A minibinder for a Phnomibacter LEA-2 domain protein

A phenylalanine in the C-terminal helix of the target, a late embryogenesis abundant protein LEA-2 subgroup domain-containing protein from Phnomibacter, lay at the heart of the site addressed by this 91-residue minibinder. All structures and outcomes here were computed, with the effect of each substitution inferred from how a model rated the predicted interface.

Target sequence: MQKLVNIATLLLLLTACKAPQALQYNSIGAIQVQSIDMQTTDGIVDISFYNPNAFEVQLNRVEAVLSINNQPAGKANMDTLIAMTGLTNSTLPVRIQLNNQLLLGQSMQLLLGGSIPYQIEGFAMAGKKKPRWKIPFSQQGAFTRQMLEKLFR

Starting binder sequence: GLKEFIDAIKRVQPNATVTPQPKGKGVAEAYRIGLPDLDLAIEIDIFKDGRSIISILNKDDELQLQFQPKDEEAADVAYLYVYNIVAILSA

In silico complex, binder last:
């Protein structure tokens, strides 16, 4: 009885380790367009995240594709190594590349009070000591006028 | 162009104001377009060399979006982006 209880207690302790928590989005800063031509708009945006873990998270590489109405409309990337201190906010400099015709062509749906379906798919390289883990992410939703209003507040 | 852009903004924002601004170094034209119904402003600097800076500012004059087109063709794309944003917010 005593030996079985001790083994069960040890196994329970091994399973009690806290899993790493996902980074939490805080806010998006101003979009500073670096170059623009007839086809493409390239810019940089600072995105703020909170690290809810007590440990530092190393983040090196983010690559994402934005799709609107199931058409690729933009890309985002970050190749800067960011050490995100535990229990602290950090700012990620994200480079964006946008397809002008696809984005400008969506105005009518928002003007008529509708929404624009979007998908964001990509990955980040992250880790505690080194950014060794490729963490895929996928987000989908609908752009609304209310979301645009929040961007300009 | 700039005139067409201002006219379009006034069409969707009848209370918009257009105020000439002090010209910085190398600036040929400078304007501020106030959008009181949206609590936004648009600032435009057009440089003598053909570059421009087009900015959207919030009620506290904090930068929200900025374009730096290298020529008039690129500026027209930036104007279209800003017009579409203002039109959607006005709907």
């Amino acid at each position: 009885m005593q030996k079985l209880v001790n083994i069960a207690t040890l196994l329970l302790l091994l399973t009690a380790c806290k899993a790493p928590q996902a980074l939490q989005y805080n806010s998006i800063g101003a979009i500073q367009v670096q170059s623009i031509d007839m086809q493409t708009t390239d810019g940089i945006v600072d995105i703020s995240f909170y690290n809810p873990n007590a440990f530092e998270v190393q983040l090196n590489r983010v690559e994402a594709v934005l799709s609107i109405n199931n058409q690729p409309a933009g890309k985002a990337n970050m190749d800067t190594l960011i050490a995100m201190t535990g229990l602290t906010n950090s700012t990620l400099p994200v480079r964006i590349q946008l397809n002008n015709q696809l984005l400008l062509g969506q105005s009518m749906q928002l003007l008529l009070g509708g929404s624009i379906p979007y998908q964001i798919e990509g990955f980040a390289m992250a880790g505690k000591k080194k950014p060794r883990w490729k963490i895929p992410f996928s987000q989908q939703g609908a752009f609304t006028r209310q979301m645009l209003e929040k961007l300009f507040r | 162009g700039l005139k067409e852009f201002i006219d379009a903004i006034k069409r969707v924002q009848p209370n918009a104001t257009v105020t000439p601004q002090p010209k910085g170094k190398g600036v040929a034209e400078a304007y501020r377009i106030g959008l009181p119904d949206l609590d936004l402003a648009i600032e435009i600097d057009i440089f003598k060399d053909g570059r421009s800076i087009i900015s959207i500012l919030n009620k506290d004059d904090e930068l929200q979006l900025q374009f730096q087109p290298k020529d008039e063709e690129a500026a027209d794309v930036a104007y279209l982006y800003v017009y579409n944003i203002v039109a959607i917010l006005s709907a």

That phenylalanine, F152, was surrounded by binder L40, I56, Q64, L65, I85 and L89. The binder's fifth strand paired with target I31 and V33, while its second helix ran from target I36 and M38 past L104 to L148. This design was the first baseline.

L89D was a poorer predicted binder. The leucine, in the second helix, had rested against target L148, E149 and F152. Aspartate formed a salt bridge with target R153 but gave up L148 and F152 and sat near the like-charged E149, while binder I56 also lost F152. The ion pair apparently could not repay those costs.

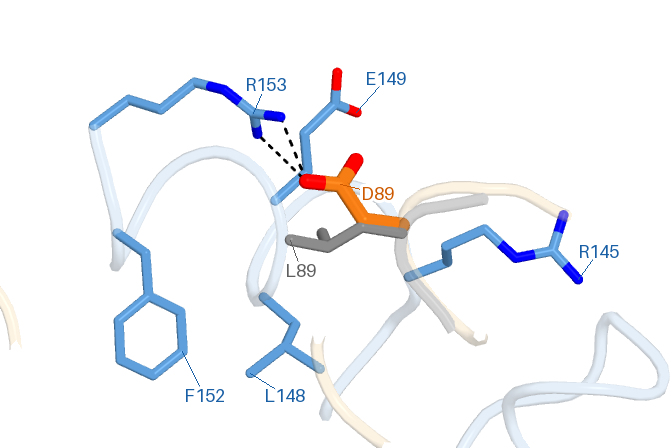
L89D beside target L148, E149, F152 and R153, with the old side chain gray, the new one orange and target residues blue. Dashes in these pictures mark polar contacts in a single prediction; the text counts only contacts that most of the models share.

Q64I raised predicted affinity and became the baseline. Both residues made a backbone hydrogen bond with target I31 and touched F152. Isoleucine probably offered that ring a greasier neighbor, and its branching suits a strand.

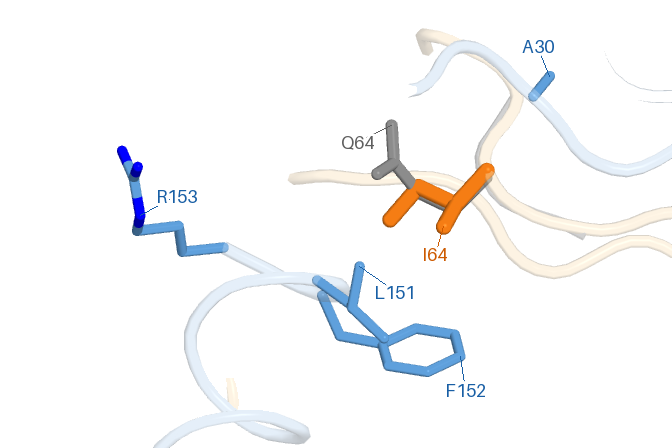
Q64I with target A30, L151, F152 and R153.

With F67V+I85T, the predicted effect was negative. Binder position 67 still met target V33 and I36, and position 85 still met F152. Smaller side chains, one now polar, may have filled these hydrophobic spots less well, though their effects could not be separated.

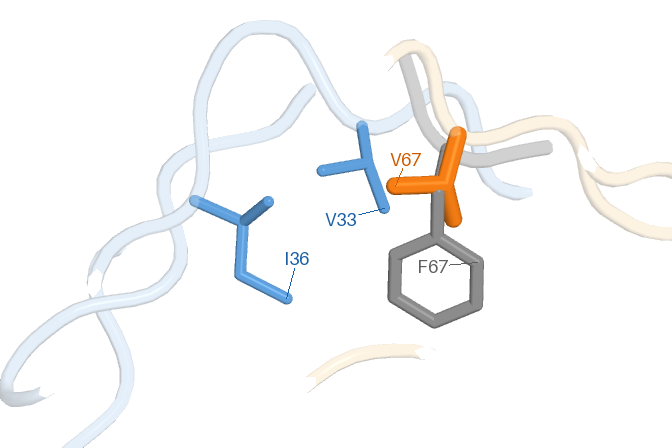
F67V with target V33 and I36.

For Q68I+A78V, predicted affinity fell sharply. Both positions only grazed the target, 68 at the strand and 78 at I36. Yet binder I64 and Q66 lost backbone hydrogen bonds to target I31 and V33, and binder F67 lost I36, suggesting that the added branching had disturbed the strand pairing.

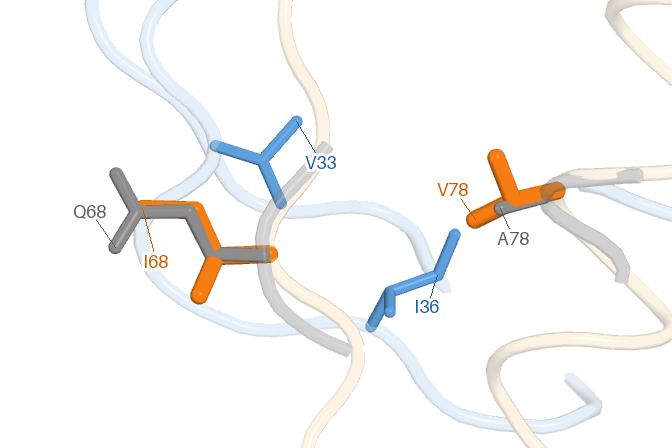
Q68I+A78V with target V33 and I36.

I64F was a much poorer predicted binder. Phenylalanine kept isoleucine's contacts and also reached target L151, so no lost contact explained the result. The ring may have been too bulky beside target F152.

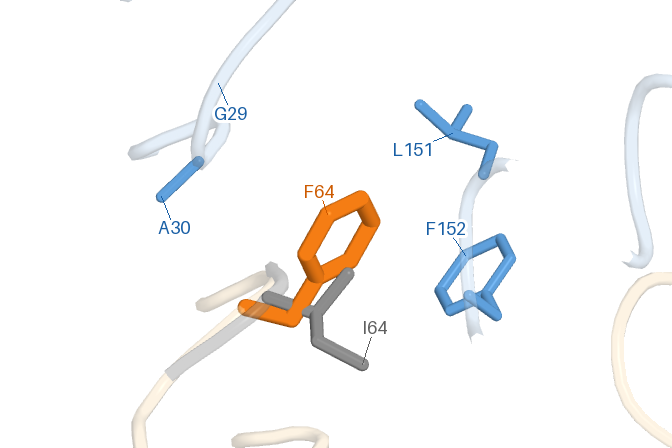
I64F with target A30, L151 and F152.

The predicted effect of I64W+N84F was strongly negative. Tryptophan touched target L151 and hydrogen-bonded to its backbone. In the binder's helix, F84 traded a hydrogen bond with target S107 for contact with M108 and L111, while binder I88 lost S107. The result fitted a size limit at 64, although N84F could have contributed.

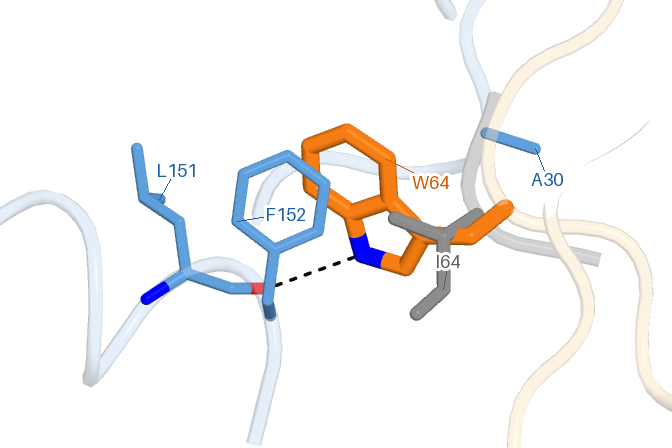
I64W with target A30, L151 and F152.

L63M+L65Y lowered predicted affinity greatly. Binder L63, in the loop before the fifth strand, had leaned on target A30 and Q32, whereas methionine found no lasting partner. Tyrosine extended position 65's reach from target I31 to A30 and F152, but the backbone bonds from binder I64 and Q66 vanished. The larger ring may have wedged the strands apart.

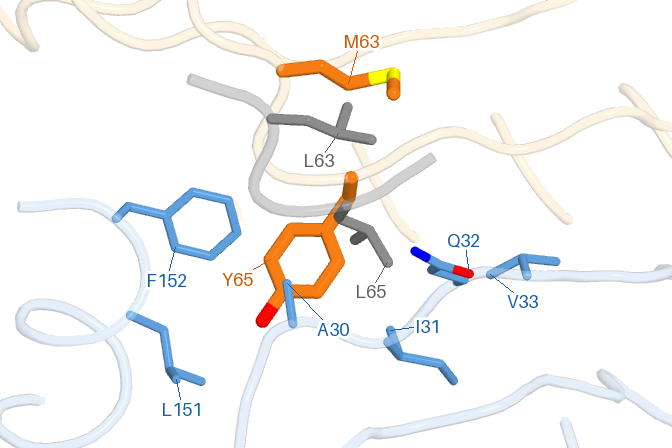
L63M+L65Y with target A30, I31, Q32, V33 and F152.

Q66R+N84T was a better predicted binder and took over as the baseline. Arginine preserved the backbone bonds to target I31 and V33. Threonine gave up target S107 and settled against L104, perhaps helped by its methyl group. The S107 hydrogen bond thus seemed dispensable, but neither substitution could be credited alone.

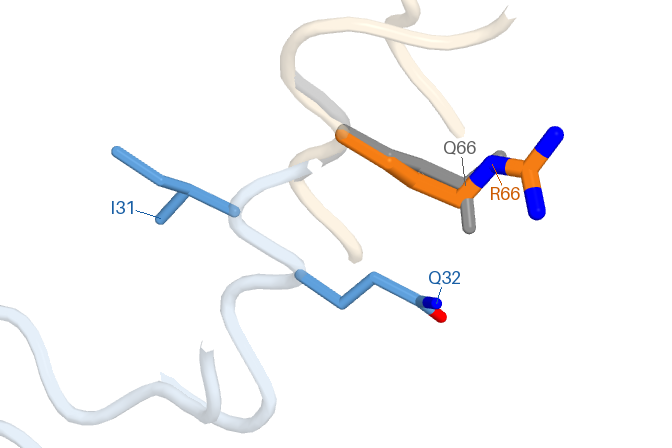
Q66R with target I31 and Q32.

With Q68N+Y83F, predicted affinity fell. The shorter asparagine still brushed target V33 but no longer reached Q34, and binder position 83 had no persistent contact either way. These small differences explained little.

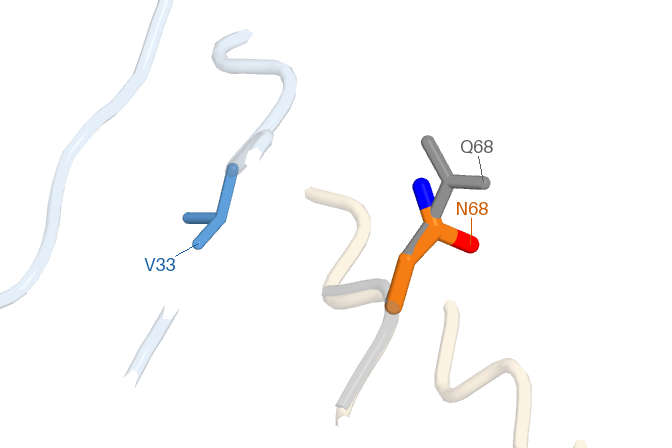
Q68N with target V33.

D39R+I64L left predicted affinity essentially unchanged, and the baseline stayed. Neither charge at 39, in the binder's third strand, engaged the target steadily. Leucine reproduced isoleucine's contacts with target I31 and F152, and binder L65 regained F152.

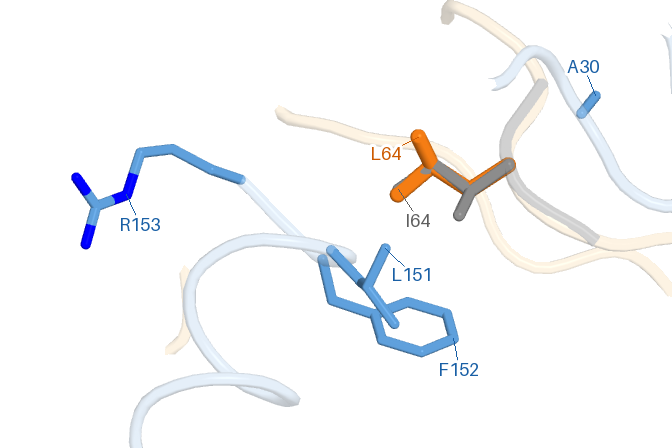
I64L with target A30, L151, F152 and R153.

For I56L+I64V, the predicted effect was neutral, and the pair was not kept. Both new residues still touched target F152. Around them, binder L65 gained that ring, L40 and L89 lost it, and L38 and L40 reached target R153. The cluster seemed able to rearrange around modest aliphatic swaps.

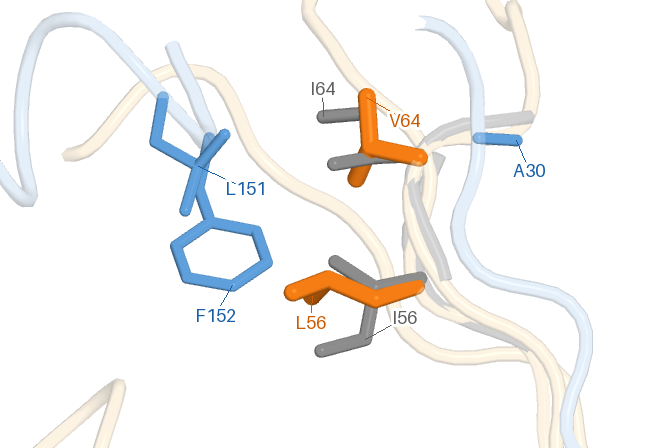
I56L+I64V with target A30, L151 and F152.

I64L+Q68N was a poorer predicted binder. Leucine again held target I31 and F152, and asparagine again fell short of target Q34. Since I64L had been tolerated earlier and both Q68N mutants had declined, shortening the glutamine was the likelier cause.

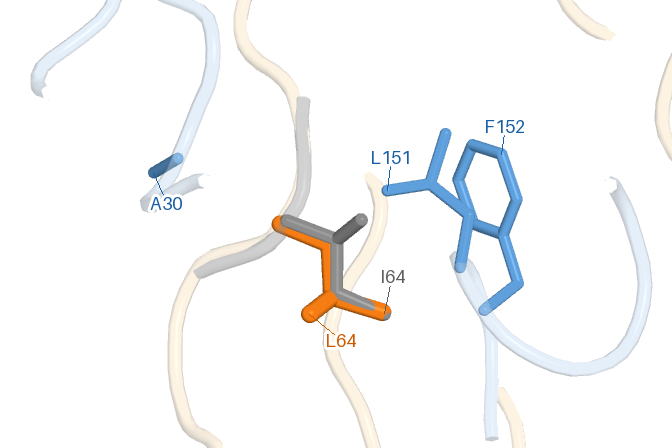
I64L with target A30, L151 and F152.

With I64L+P69A, predicted affinity rose, giving a new baseline. Position 64 kept its contacts, binder L65 regained target F152, and alanine, like proline, only skimmed target I36. Next door, however, binder Q68 gained a backbone hydrogen bond with target V33 and a hydrogen bond to Q34. Removing the rigid proline plausibly let the strand pair further, though P69A was never tested alone.

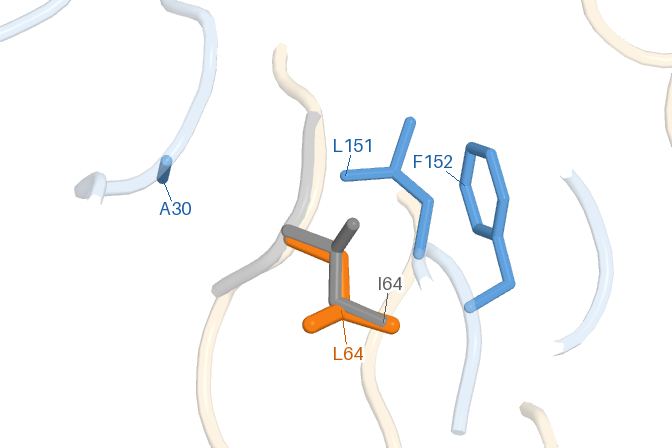
I64L with target A30, L151 and F152.

I88Y had a large negative predicted effect. Isoleucine, near the end of the binder's helix, had nestled among target L110, L111, R145 and L148. Tyrosine lost L110 and reached T144 instead, while binder T84 lost target L104. The long ring probably fitted the hollow badly and shifted the helix.

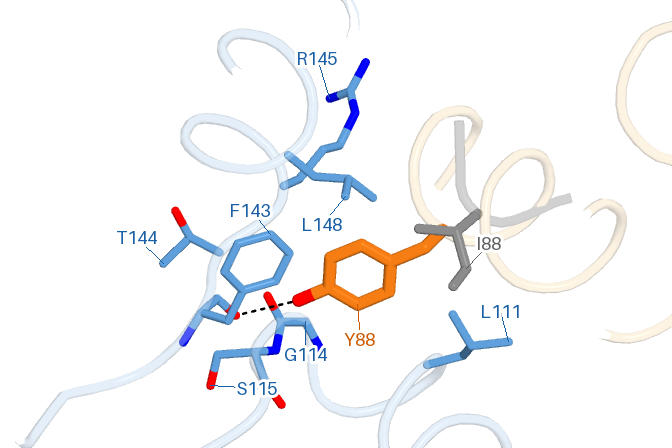
I88Y with target L111, T144, R145 and L148.

With L63I+I88A, predicted affinity dropped steeply. I63 only brushed target A30 and Q32, and A88 shed isoleucine's packing, making just a backbone hydrogen bond to target R145. Binder Q68, T84 and L89 also lost contacts. An underfilled hollow was a plausible cause, but L63I may have shared the blame.

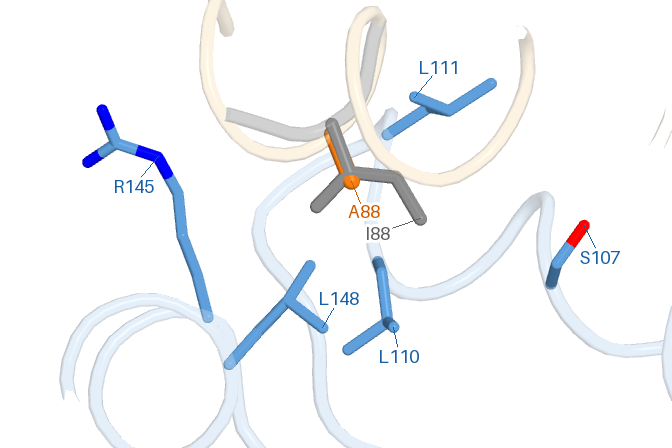
I88A with target S107, L110, L111, R145 and L148.

F67W+A74R was a far poorer predicted binder. Binder F67 had covered target V33 and I36, and A74 had lain against I36. The mutant could not be placed reliably, so its contacts were unknown. Extra bulk and charge over this hydrophobic patch may have prevented a close fit.

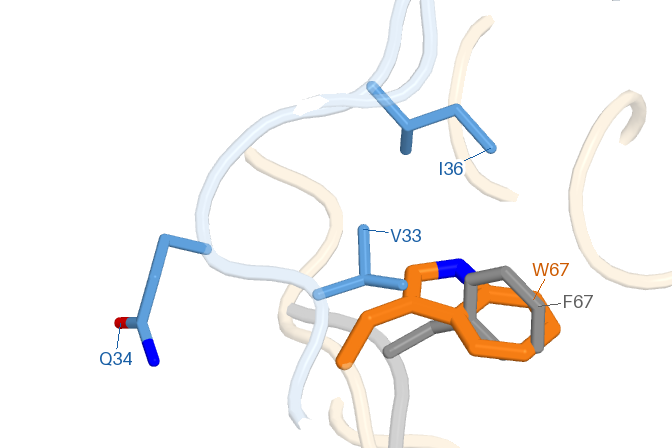
F67W, laid onto the earlier design's pose, with target V33, Q34 and I36.

The best design was the baseline reached with I64L+P69A, which differed from the start by Q64L+Q66R+P69A+N84T. It was a much better predicted binder than the starting design, with a confidently modelled interface.

Final binder sequence: GLKEFIDAIKRVQPNATVTPQPKGKGVAEAYRIGLPDLDLAIEIDIFKDGRSIISILNKDDELLLRFQAKDEEAADVAYLYVYTIVAILSA

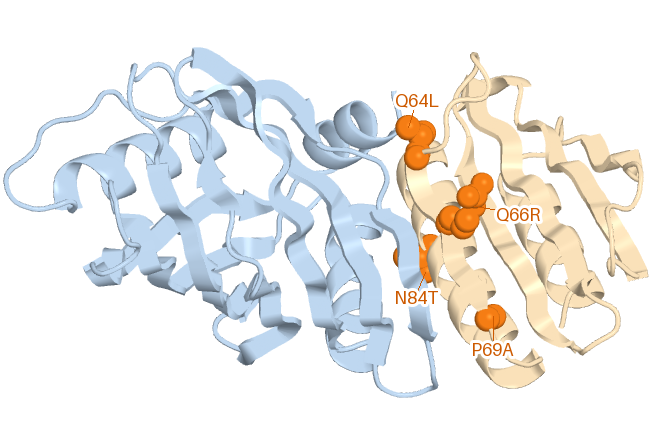
The final complex, with the target pale blue, the binder pale orange and side chains that differ from the start as orange spheres.

For this target, the predictions favored a binder strand paired with target I31 and V33 through the backbones of positions 64, 66 and 68, with leucine at 63 and 65, glutamine at 68 and, probably, no proline at 69. Around target F152 they favored aliphatic side chains at binder 56, 64, 85 and 89, with neither an aromatic at 64 nor an acid at 89. Binder F67 and a small residue at 74 suited target I36, threonine at 84 sat well against target L104, and isoleucine at 88 fitted among target L110, L111 and L148 better than the larger or smaller residue tried. Above all, they disfavored bulk that added contacts at the expense of strand pairing or a snug hydrophobic fit.